Scientist: The residue that stands out at this site is a cysteine in a loop just ahead of a helix. The target is the sulfurtransferase TusA from Pseudomonadota, and the binder is an antibody Fv.

The target sequence is MNIDLEIDARGLLCPLPVLRMKKRMQALPAGAIVRLLADDPAAHVDVPHFCAEAGHDFIGARDSAFTVRKG

The starting Fv is VH: EVQLLESGGGLVQPGGSLRLSCAASGLTSSSYWMTWVRQAPGKGLEWVSGIHGAGARTYYADSVKGRFTISRDNSKNTLYLQMNSLRAEDTAVYYCAKDEYFSSYFEYWGQGTLVTVSS VL: DIQMTQSPSSLSASVGDRVTITCRSSQGEDVFLAWYQQKPEKAPQSLIYAASILASGVPSRFSGSGSGTDFTLTISNLQPEDFATYYCQQSFNTSYTFGGGTKVEIK

The predicted pose of the binder on its target:
Amino acid sequence: MNIDLEIDARGLLCPLPVLRMKKRMQALPAGAIVRLLADDPAAHVDVPHFCAEAGHDFIGARDSAFTVRKG
Amino acid sequence: EVQLLESGGGLVQPGGSLRLSCAASGLTSSSYWMTWVRQAPGKGLEWVSGIHGAGARTYYADSVKGRFTISRDNSKNTLYLQMNSLRAEDTAVYYCAKDEYFSSYFEYWGQGTLVTVSS
Amino acid sequence: DIQMTQSPSSLSASVGDRVTITCRSSQGEDVFLAWYQQKPEKAPQSLIYAASILASGVPSRFSGSGSGTDFTLTISNLQPEDFATYYCQQSFNTSYTFGGGTKVEIK
Repeated sequence: MNIDLEIDARGLLCPLPVLRMKKRMQALPAGAIVRLLADDPAAHVDVPHFCAEAGHDFIGARDSAFTVRKG
Repeated sequence: EVQLLESGGGLVQPGGSLRLSCAASGLTSSSYWMTWVRQAPGKGLEWVSGIHGAGARTYYADSVKGRFTISRDNSKNTLYLQMNSLRAEDTAVYYCAKDEYFSSYFEYWGQGTLVTVSS
Repeated sequence: DIQMTQSPSSLSASVGDRVTITCRSSQGEDVFLAWYQQKPEKAPQSLIYAASILASGVPSRFSGSGSGTDFTLTISNLQPEDFATYYCQQSFNTSYTFGGGTKVEIK
């Protein structure tokens, strides 16, 4: 899967990783693939919730990497 | 429409305890965030505490840590603030608010409930 | 950790005036700023979020701008119902900080 945007938010506490991703993905077209790097454990809760609220697809998480498809 | 209604305020002596409630209606998801904000008479706004919609994470201002406990009952759509070891400086109107967490602002507010801590 | 410096603490203005209120954050990275209006004996109401986006139902005479550490709320064509106290608010990590407030009074 090709990554259209990678966002490094390691070292930030939630909700900041999600807020950074939300802001930076605004210009992307629907279907774009975003990879968020976040090491706050709360991101495992916040990223799926954000996707559901905003209408994005949460693809998955592996270690500190979260993959989202913009809806 | 979201509506929030606080209750449980009153007069209490220093060192006493009080539990505030916030009844919520019109919420569309259990994944919402709720917060308490207070305002001492004639003063500005101060954030007190927040809770994740599932109740898994709770956060507190330093001024209330160890004394206040935020909780929620999703079956009743009710937010609580248990206030222990109350001090005169806790005297304030306490508002509950819906935290638009992924936009970092409070969109809906209750009317507030007054807590007075006085001898 | 974050300090919000709001100025002025009060101002006097006439109906029809253009009013500017400022907030400065001690933290410049990842600042997400909101503005609230509070009338006497009432709960605050949301005006602006994300520095410049109007909350639902807010008249277009309100506008927000700014980035980094410096943010501005502008009220164009001040109306009688706009005499109130205004607060900025920022989040960082797990906490929220309000500015000290600006009371807008009729001259």

How does the Fv meet it?

Colleague: That cysteine is Cys14, with residues numbered sequentially along each chain rather than by an antibody scheme. The heavy chain (HC) mainly faces the target helix bearing Asp46 and His49. The light chain (LC) covers the target's Leu13 in the loop and Leu16, Leu19 and Arg20 on the helix that follows. All structures and binding outcomes here are predictions, with no measured affinities behind them.

Scientist: What does HC F102V, in CDR-H3, do to the starting design?

Colleague: It is predicted to bind far worse. HC Phe102 nestles among the target's Val18, Asp46, His49 and Phe50, with a backbone hydrogen bond to Lys22. The valine mutant has no reliable binding pose. Valine is hydrophobic too, but probably too short to fill this space between the helices.

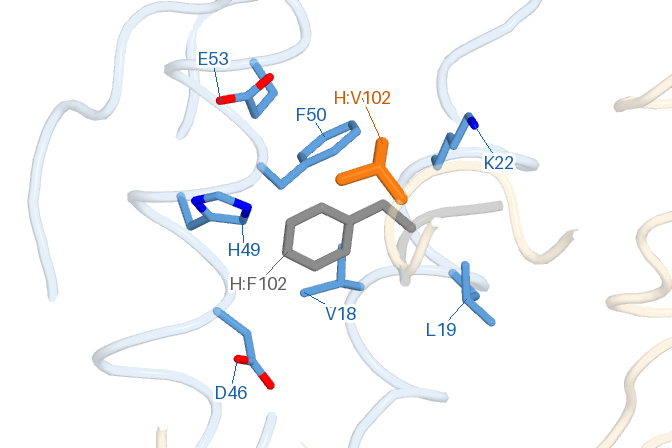
HC F102V near target Val18, Asp46, His49 and Phe50, with the old side chain gray, the new one orange and target residues blue. Throughout, dashed lines are the polar contacts of just the one model drawn; the text follows the consensus of the predictions, so the two can differ.

Scientist: And HC Y101N together with LC T94S?

Colleague: That mutant underperforms in silico. HC Tyr101 rests against the target's Pro15 and hydrogen-bonds to Asp46, while LC Thr94 only grazes Cys14. The mutant's placement is uncertain. I suspect the lost ring, though the pair doesn't separate the two mutations.

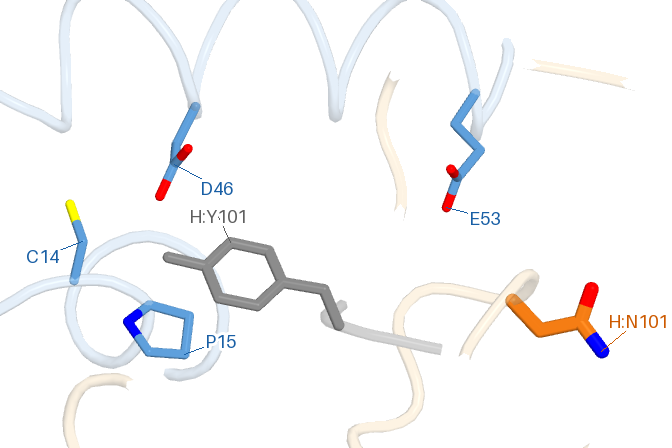
HC Y101N laid onto the earlier design's pose, with target Cys14, Pro15, Asp46 and Glu53.

Scientist: What about HC Y101W with HC F102A?

Colleague: They are predicted to destabilize the complex severely, and no dependable pose emerges. Alanine removes the ring that sits by the target's Val18 and Phe50, which fits the valine result. Tryptophan may also be awkward beside Asp46.

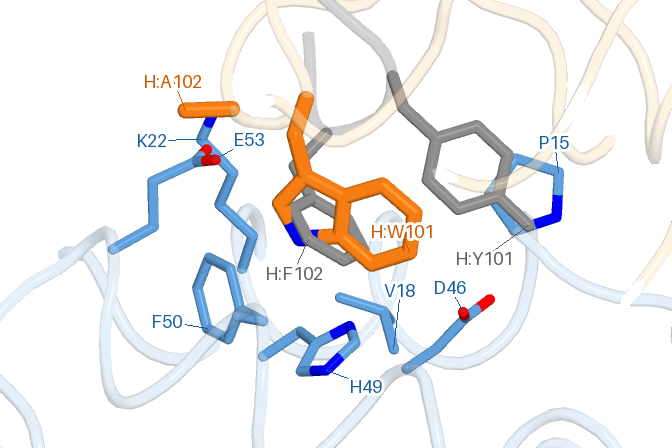
HC F102A and HC Y101W laid onto the earlier design's pose, with target Pro15, Val18, Asp46, His49 and Phe50.

Scientist: Suppose HC Y101W is paired with LC F32E.

Colleague: Binding is predicted to weaken, with the pose unresolved. LC Phe32, in CDR-L1, covers the target's Leu16 and Leu19, a greasy patch that would poorly suit a carboxylate. Tryptophan also lacks the tyrosine hydroxyl, so either mutation could be responsible.

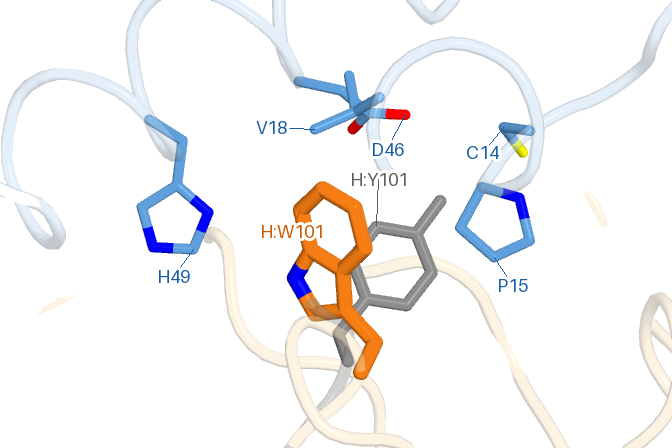
HC Y101W with target Cys14, Pro15, Val18, Asp46 and His49.

Scientist: How does HC S104T fare with LC T94S?

Colleague: The pair is predicted to be neutral. HC Ser104 just brushes the target's Leu19, and threonine's extra methyl makes fuller contact. LC Ser94 trades threonine's light touch on Cys14 for a hydrogen bond to its backbone. These conservative swaps seem tolerated, but the starting design remains the current lead.

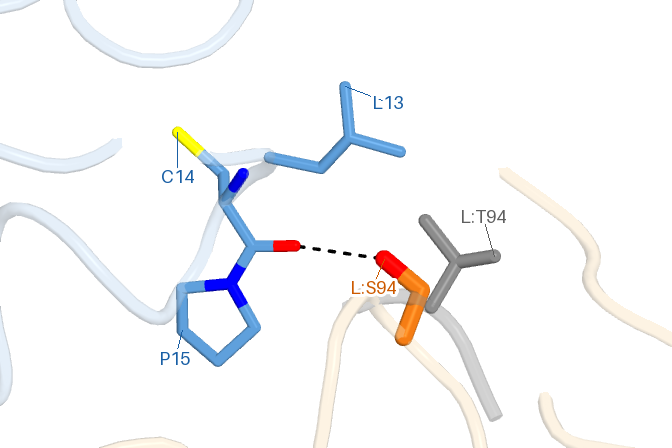
LC T94S with target Leu13, Cys14 and Pro15.

Scientist: What happens with HC R57W, in CDR-H2?

Colleague: It outperforms the starting design in silico and becomes the current lead. HC Arg57 touches the target's Ala42 and forms a salt bridge with Asp46. Tryptophan gives up that bridge and lies across Pro41, Ala42 and Val45, so covering this nonpolar patch appears to be worth more. Elsewhere, HC Tyr59 reaches the target's Cys14, LC Phe32 reaches Lys23, and LC Thr94 gains a hydrogen bond to Cys14, backbone to backbone.

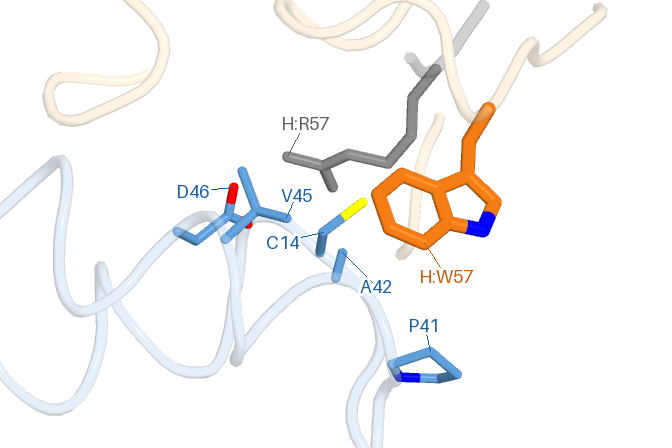
HC R57W with target Pro41, Ala42, Val45 and Asp46.

Scientist: With Trp57 in place, what does HC S104D do?

Colleague: It is predicted to be strongly deleterious. In the current lead, HC Ser104 sits against the target's Leu19, whereas the aspartate mutant cannot be placed with confidence. Threonine seems acceptable here, so the likely problem is pressing a charge against leucine.

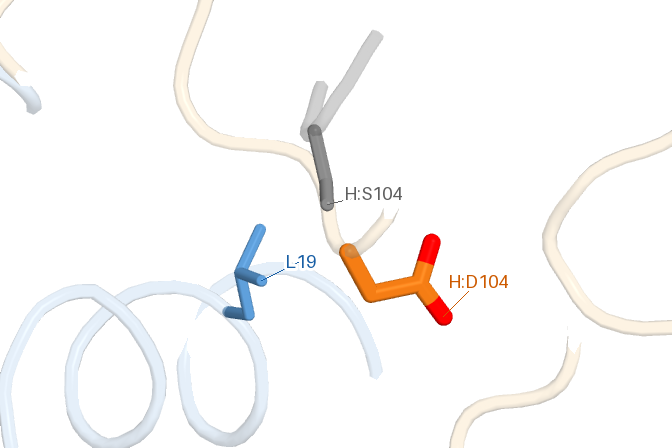
HC S104D beside target Leu19.

Scientist: And HC Y101H combined with HC S103E?

Colleague: This mutant is predicted to bind worse. HC His101 keeps tyrosine's contacts, now including the target's Cys14, and its hydrogen bond to Asp46. HC Glu103 turns serine's hydrogen bond with the target's Lys22 into a salt bridge. Neither explains the drop, but the surroundings shift: HC Trp33 moves from the target's His49 to Cys14, HC Phe102 gains Glu53, HC Tyr59 loses Cys14, and LC Phe32 loses Lys23.

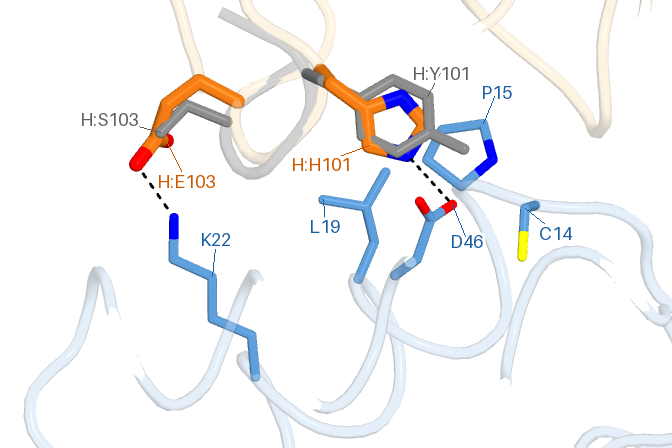
HC Y101H and HC S103E with target Cys14, Pro15, Lys22 and Asp46.

Scientist: What about HC H52Q with HC S104T?

Colleague: It underperforms badly in silico, with no trustworthy pose. HC His52, in CDR-H2, touches the target's Val45 and hydrogen-bonds to Asp46 in the current lead. Flexible glutamine may not reproduce that fit. It is the likelier cause, since Thr104 against the target's Leu19 appears in the earlier neutral pair.

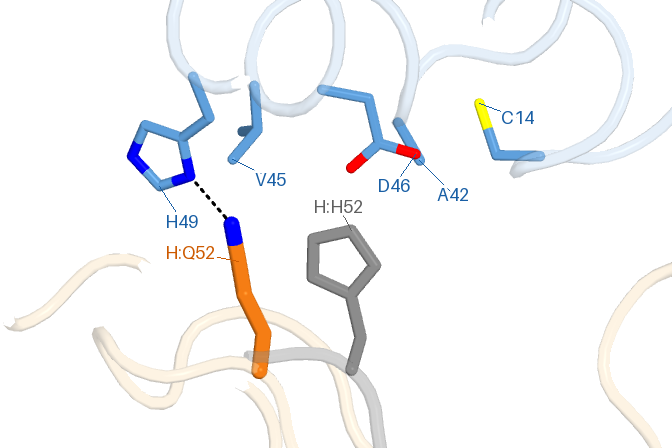
HC H52Q with target Ala42, Val45, Asp46 and His49.

Scientist: How does HC Y101P do alongside LC F32R?

Colleague: The two are predicted to weaken binding sharply, leaving the pose in doubt. Proline cannot offer tyrosine's hydrogen bond to the target's Asp46 and may distort CDR-H3. Arginine replaces a ring lying on the target's Leu16, Leu19 and Lys23, bringing positive charge near Arg20 and Lys23. Either could be costly.

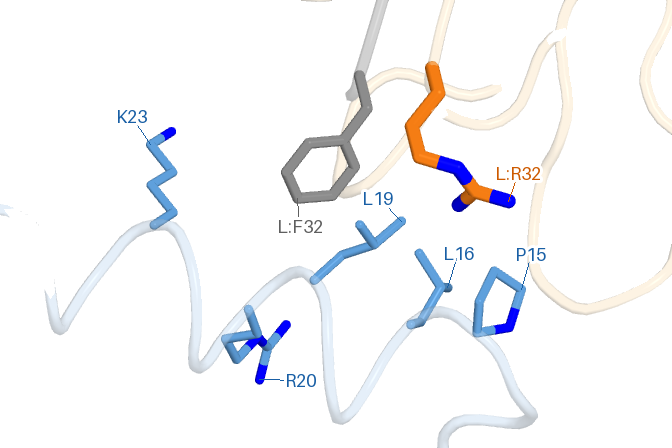
LC F32R with target Leu16, Leu19, Arg20 and Lys23.

Scientist: What about HC Y101F alone?

Colleague: It is predicted to bind much worse. Phenylalanine keeps the ring that meets the target's Cys14 and Pro15, yet no convincing pose results. Only the hydroxyl is missing, which suggests that the hydrogen bond to Asp46 matters greatly.

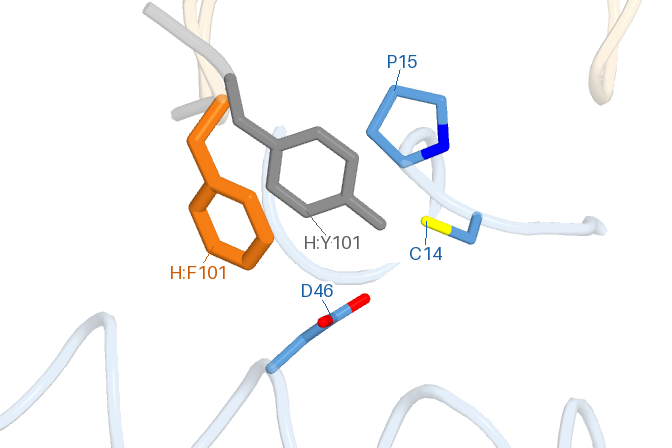
HC Y101F with target Cys14, Pro15 and Asp46.

Scientist: And HC S103E with LC F92Y?

Colleague: That combination is predicted to be beneficial, and both mutations join the current lead. HC Glu103 again replaces serine's hydrogen bond with a salt bridge to the target's Lys22. LC Tyr92, in CDR-L3, rests on the target's Leu16 just as phenylalanine does. The charge pair is a plausible reason, but it is never tested alone and also appears in the underperforming His101 mutant.

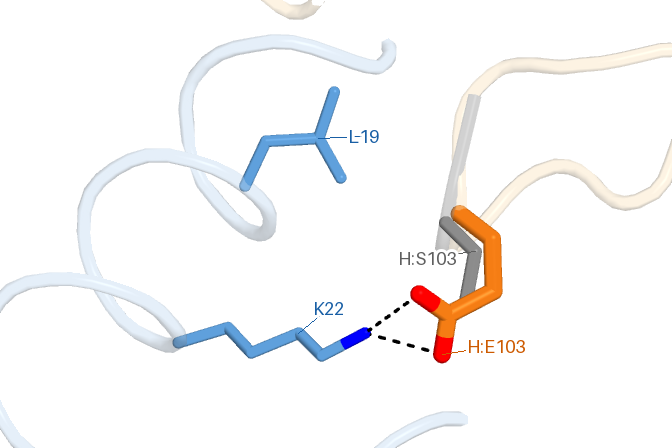
HC S103E with target Leu19 and Lys22.

Scientist: From that design, what does HC H52Y do?

Colleague: A large destabilization of the complex is predicted, with no settled pose. Tyrosine may be too long for the spot where histidine meets the target's Val45 and Asp46. Bulk alone would not readily explain the glutamine mutant, so histidine's particular geometry may matter.

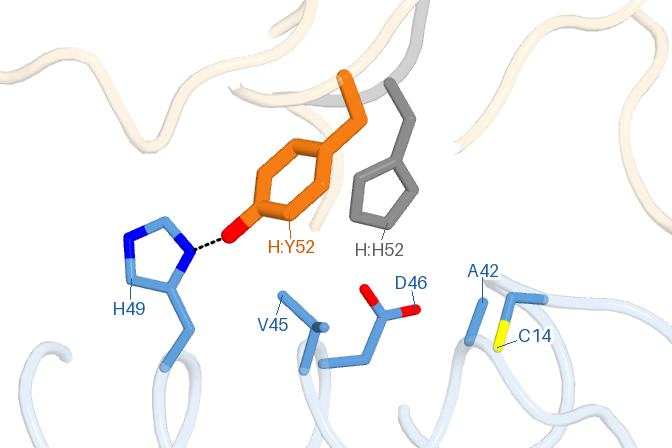
HC H52Y with target Ala42, Val45, Asp46 and His49.

Scientist: What of HC H52T with LC T94R?

Colleague: This mutant underperforms by a wide margin in silico, and its placement is unreliable. Threonine may fall short of the target's Asp46, which histidine reaches. LC Thr94 lies against the target's Leu13 and bonds to the Cys14 backbone, where a long arginine could crowd the loop. Their effects can't be separated.

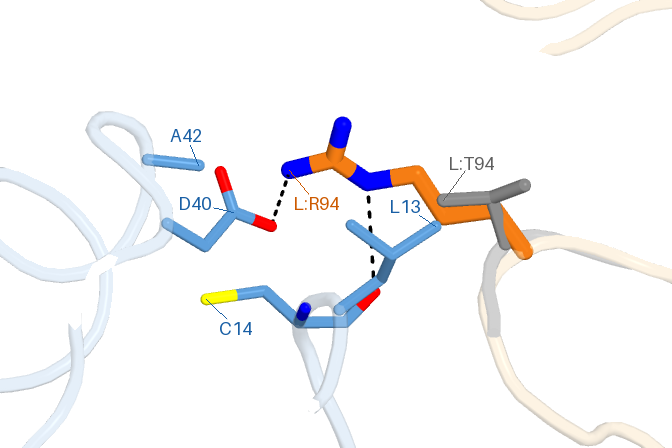
LC T94R with target Leu13, Cys14, Asp40 and Ala42.

Scientist: And HC Y101R?

Colleague: It is predicted to be highly deleterious. Arginine might seem a natural partner for the target's Asp46, but in the model it keeps only the Pro15 contact, losing Cys14 and Asp46. HC Ser104 picks up contact with the target's Leu19, evidently too little to compensate. Position 101 seems to need both a ring and a precisely placed donor.

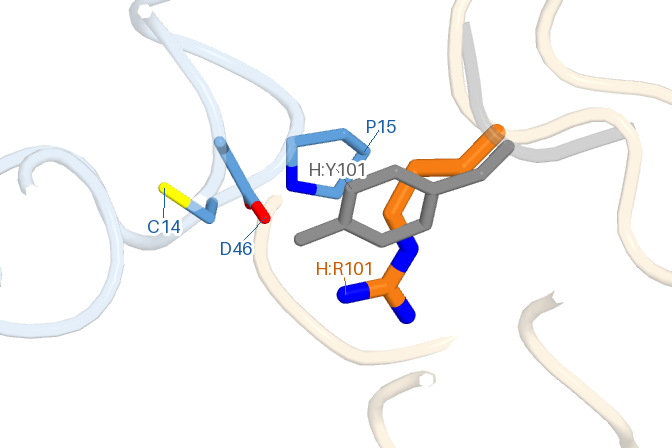
HC Y101R with target Cys14, Pro15 and Asp46.

Scientist: What does HC W33S, in CDR-H1, do?

Colleague: Binding is predicted to weaken greatly. HC Trp33 leans on the target's His49, while serine makes no lasting contact. HC Tyr32 reaches His49 instead, but HC His52 loses the target's Val45, HC Tyr101 loses Cys14, and LC Phe32 loses Lys23. The likely cost is losing an aromatic ring at this spot.

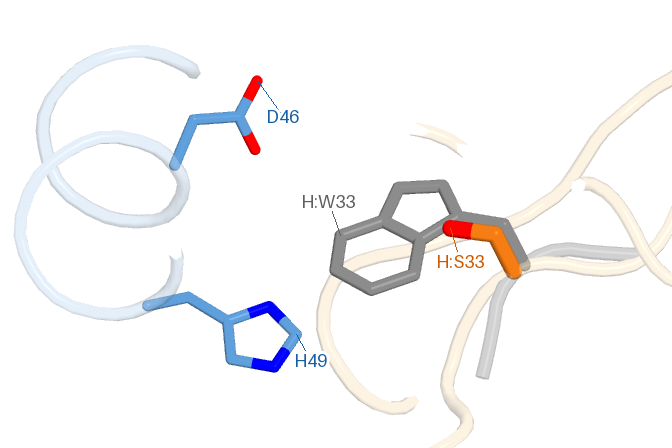
HC W33S with target Asp46 and His49.

Scientist: And HC W33Y with LC F32Y?

Colleague: The pair is predicted to strengthen binding and becomes the current lead. HC Tyr33 keeps the contact with the target's His49 and adds a hydrogen bond to Asp46. LC Tyr32 still covers the target's Leu16, Leu19 and Lys23, and adds a hydrogen bond to the Arg20 backbone. Meanwhile, HC His52 lets go of the target's Val45 and Asp46, and HC Tyr101 of Cys14. Keeping a ring while adding a hydroxyl may help at either position, but neither is isolated.

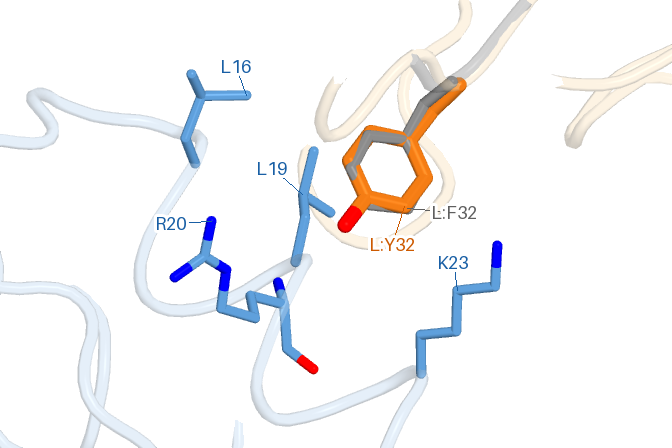
LC F32Y with target Leu16, Leu19, Arg20 and Lys23.

Scientist: Which design is best overall?

Colleague: That one, carrying HC W33Y, R57W and S103E with LC F32Y and F92Y. It is predicted to bind far better than the start, though the modelled interface is only moderately confident.

Its sequence is VH: EVQLLESGGGLVQPGGSLRLSCAASGLTSSSYYMTWVRQAPGKGLEWVSGIHGAGAWTYYADSVKGRFTISRDNSKNTLYLQMNSLRAEDTAVYYCAKDEYFESYFEYWGQGTLVTVSS VL: DIQMTQSPSSLSASVGDRVTITCRSSQGEDVYLAWYQQKPEKAPQSLIYAASILASGVPSRFSGSGSGTDFTLTISNLQPEDFATYYCQQSYNTSYTFGGGTKVEIK

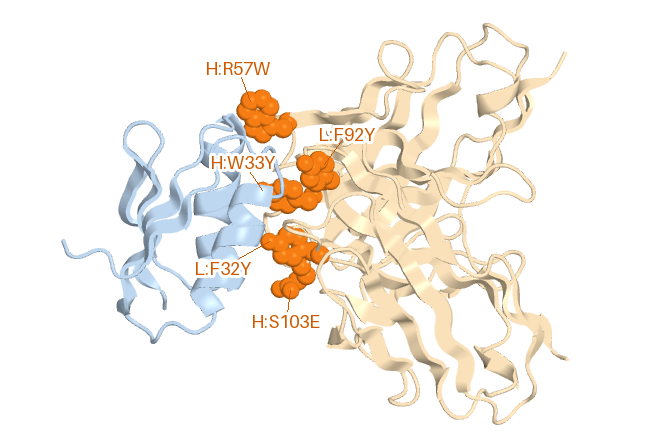
The whole final complex, with the target pale blue, the binder pale orange and side chains that differ from the start as orange spheres.

Scientist: So what does this target want from a binder?

Colleague: The predictions favor aromatic rings over its nonpolar patches. That means HC Phe102 among the target's Val18, His49 and Phe50, HC Trp57 across Pro41, Ala42 and Val45, and rings at LC 32 and 92 over the Leu16 region. They favor tyrosine at HC 101, hydrogen-bonding to the target's Asp46, and an aromatic at HC 33 against His49, where tyrosine can also reach Asp46.

Acidic side chains fit opposite the target's basic ones: LC Glu29 and Asp30 pair with Arg20, and HC Glu103 with Lys22. LC Asn93 and Thr94 hold the backbone of the target's cysteine loop.

The predictions argue against shrinking HC 33 or 102, replacing HC Tyr101, or putting a charge against the target's Leu19 at HC 104 and probably LC 32. They also favor keeping HC His52, since every mutant that replaces it underperforms in silico, although its direct contacts are absent from the final model.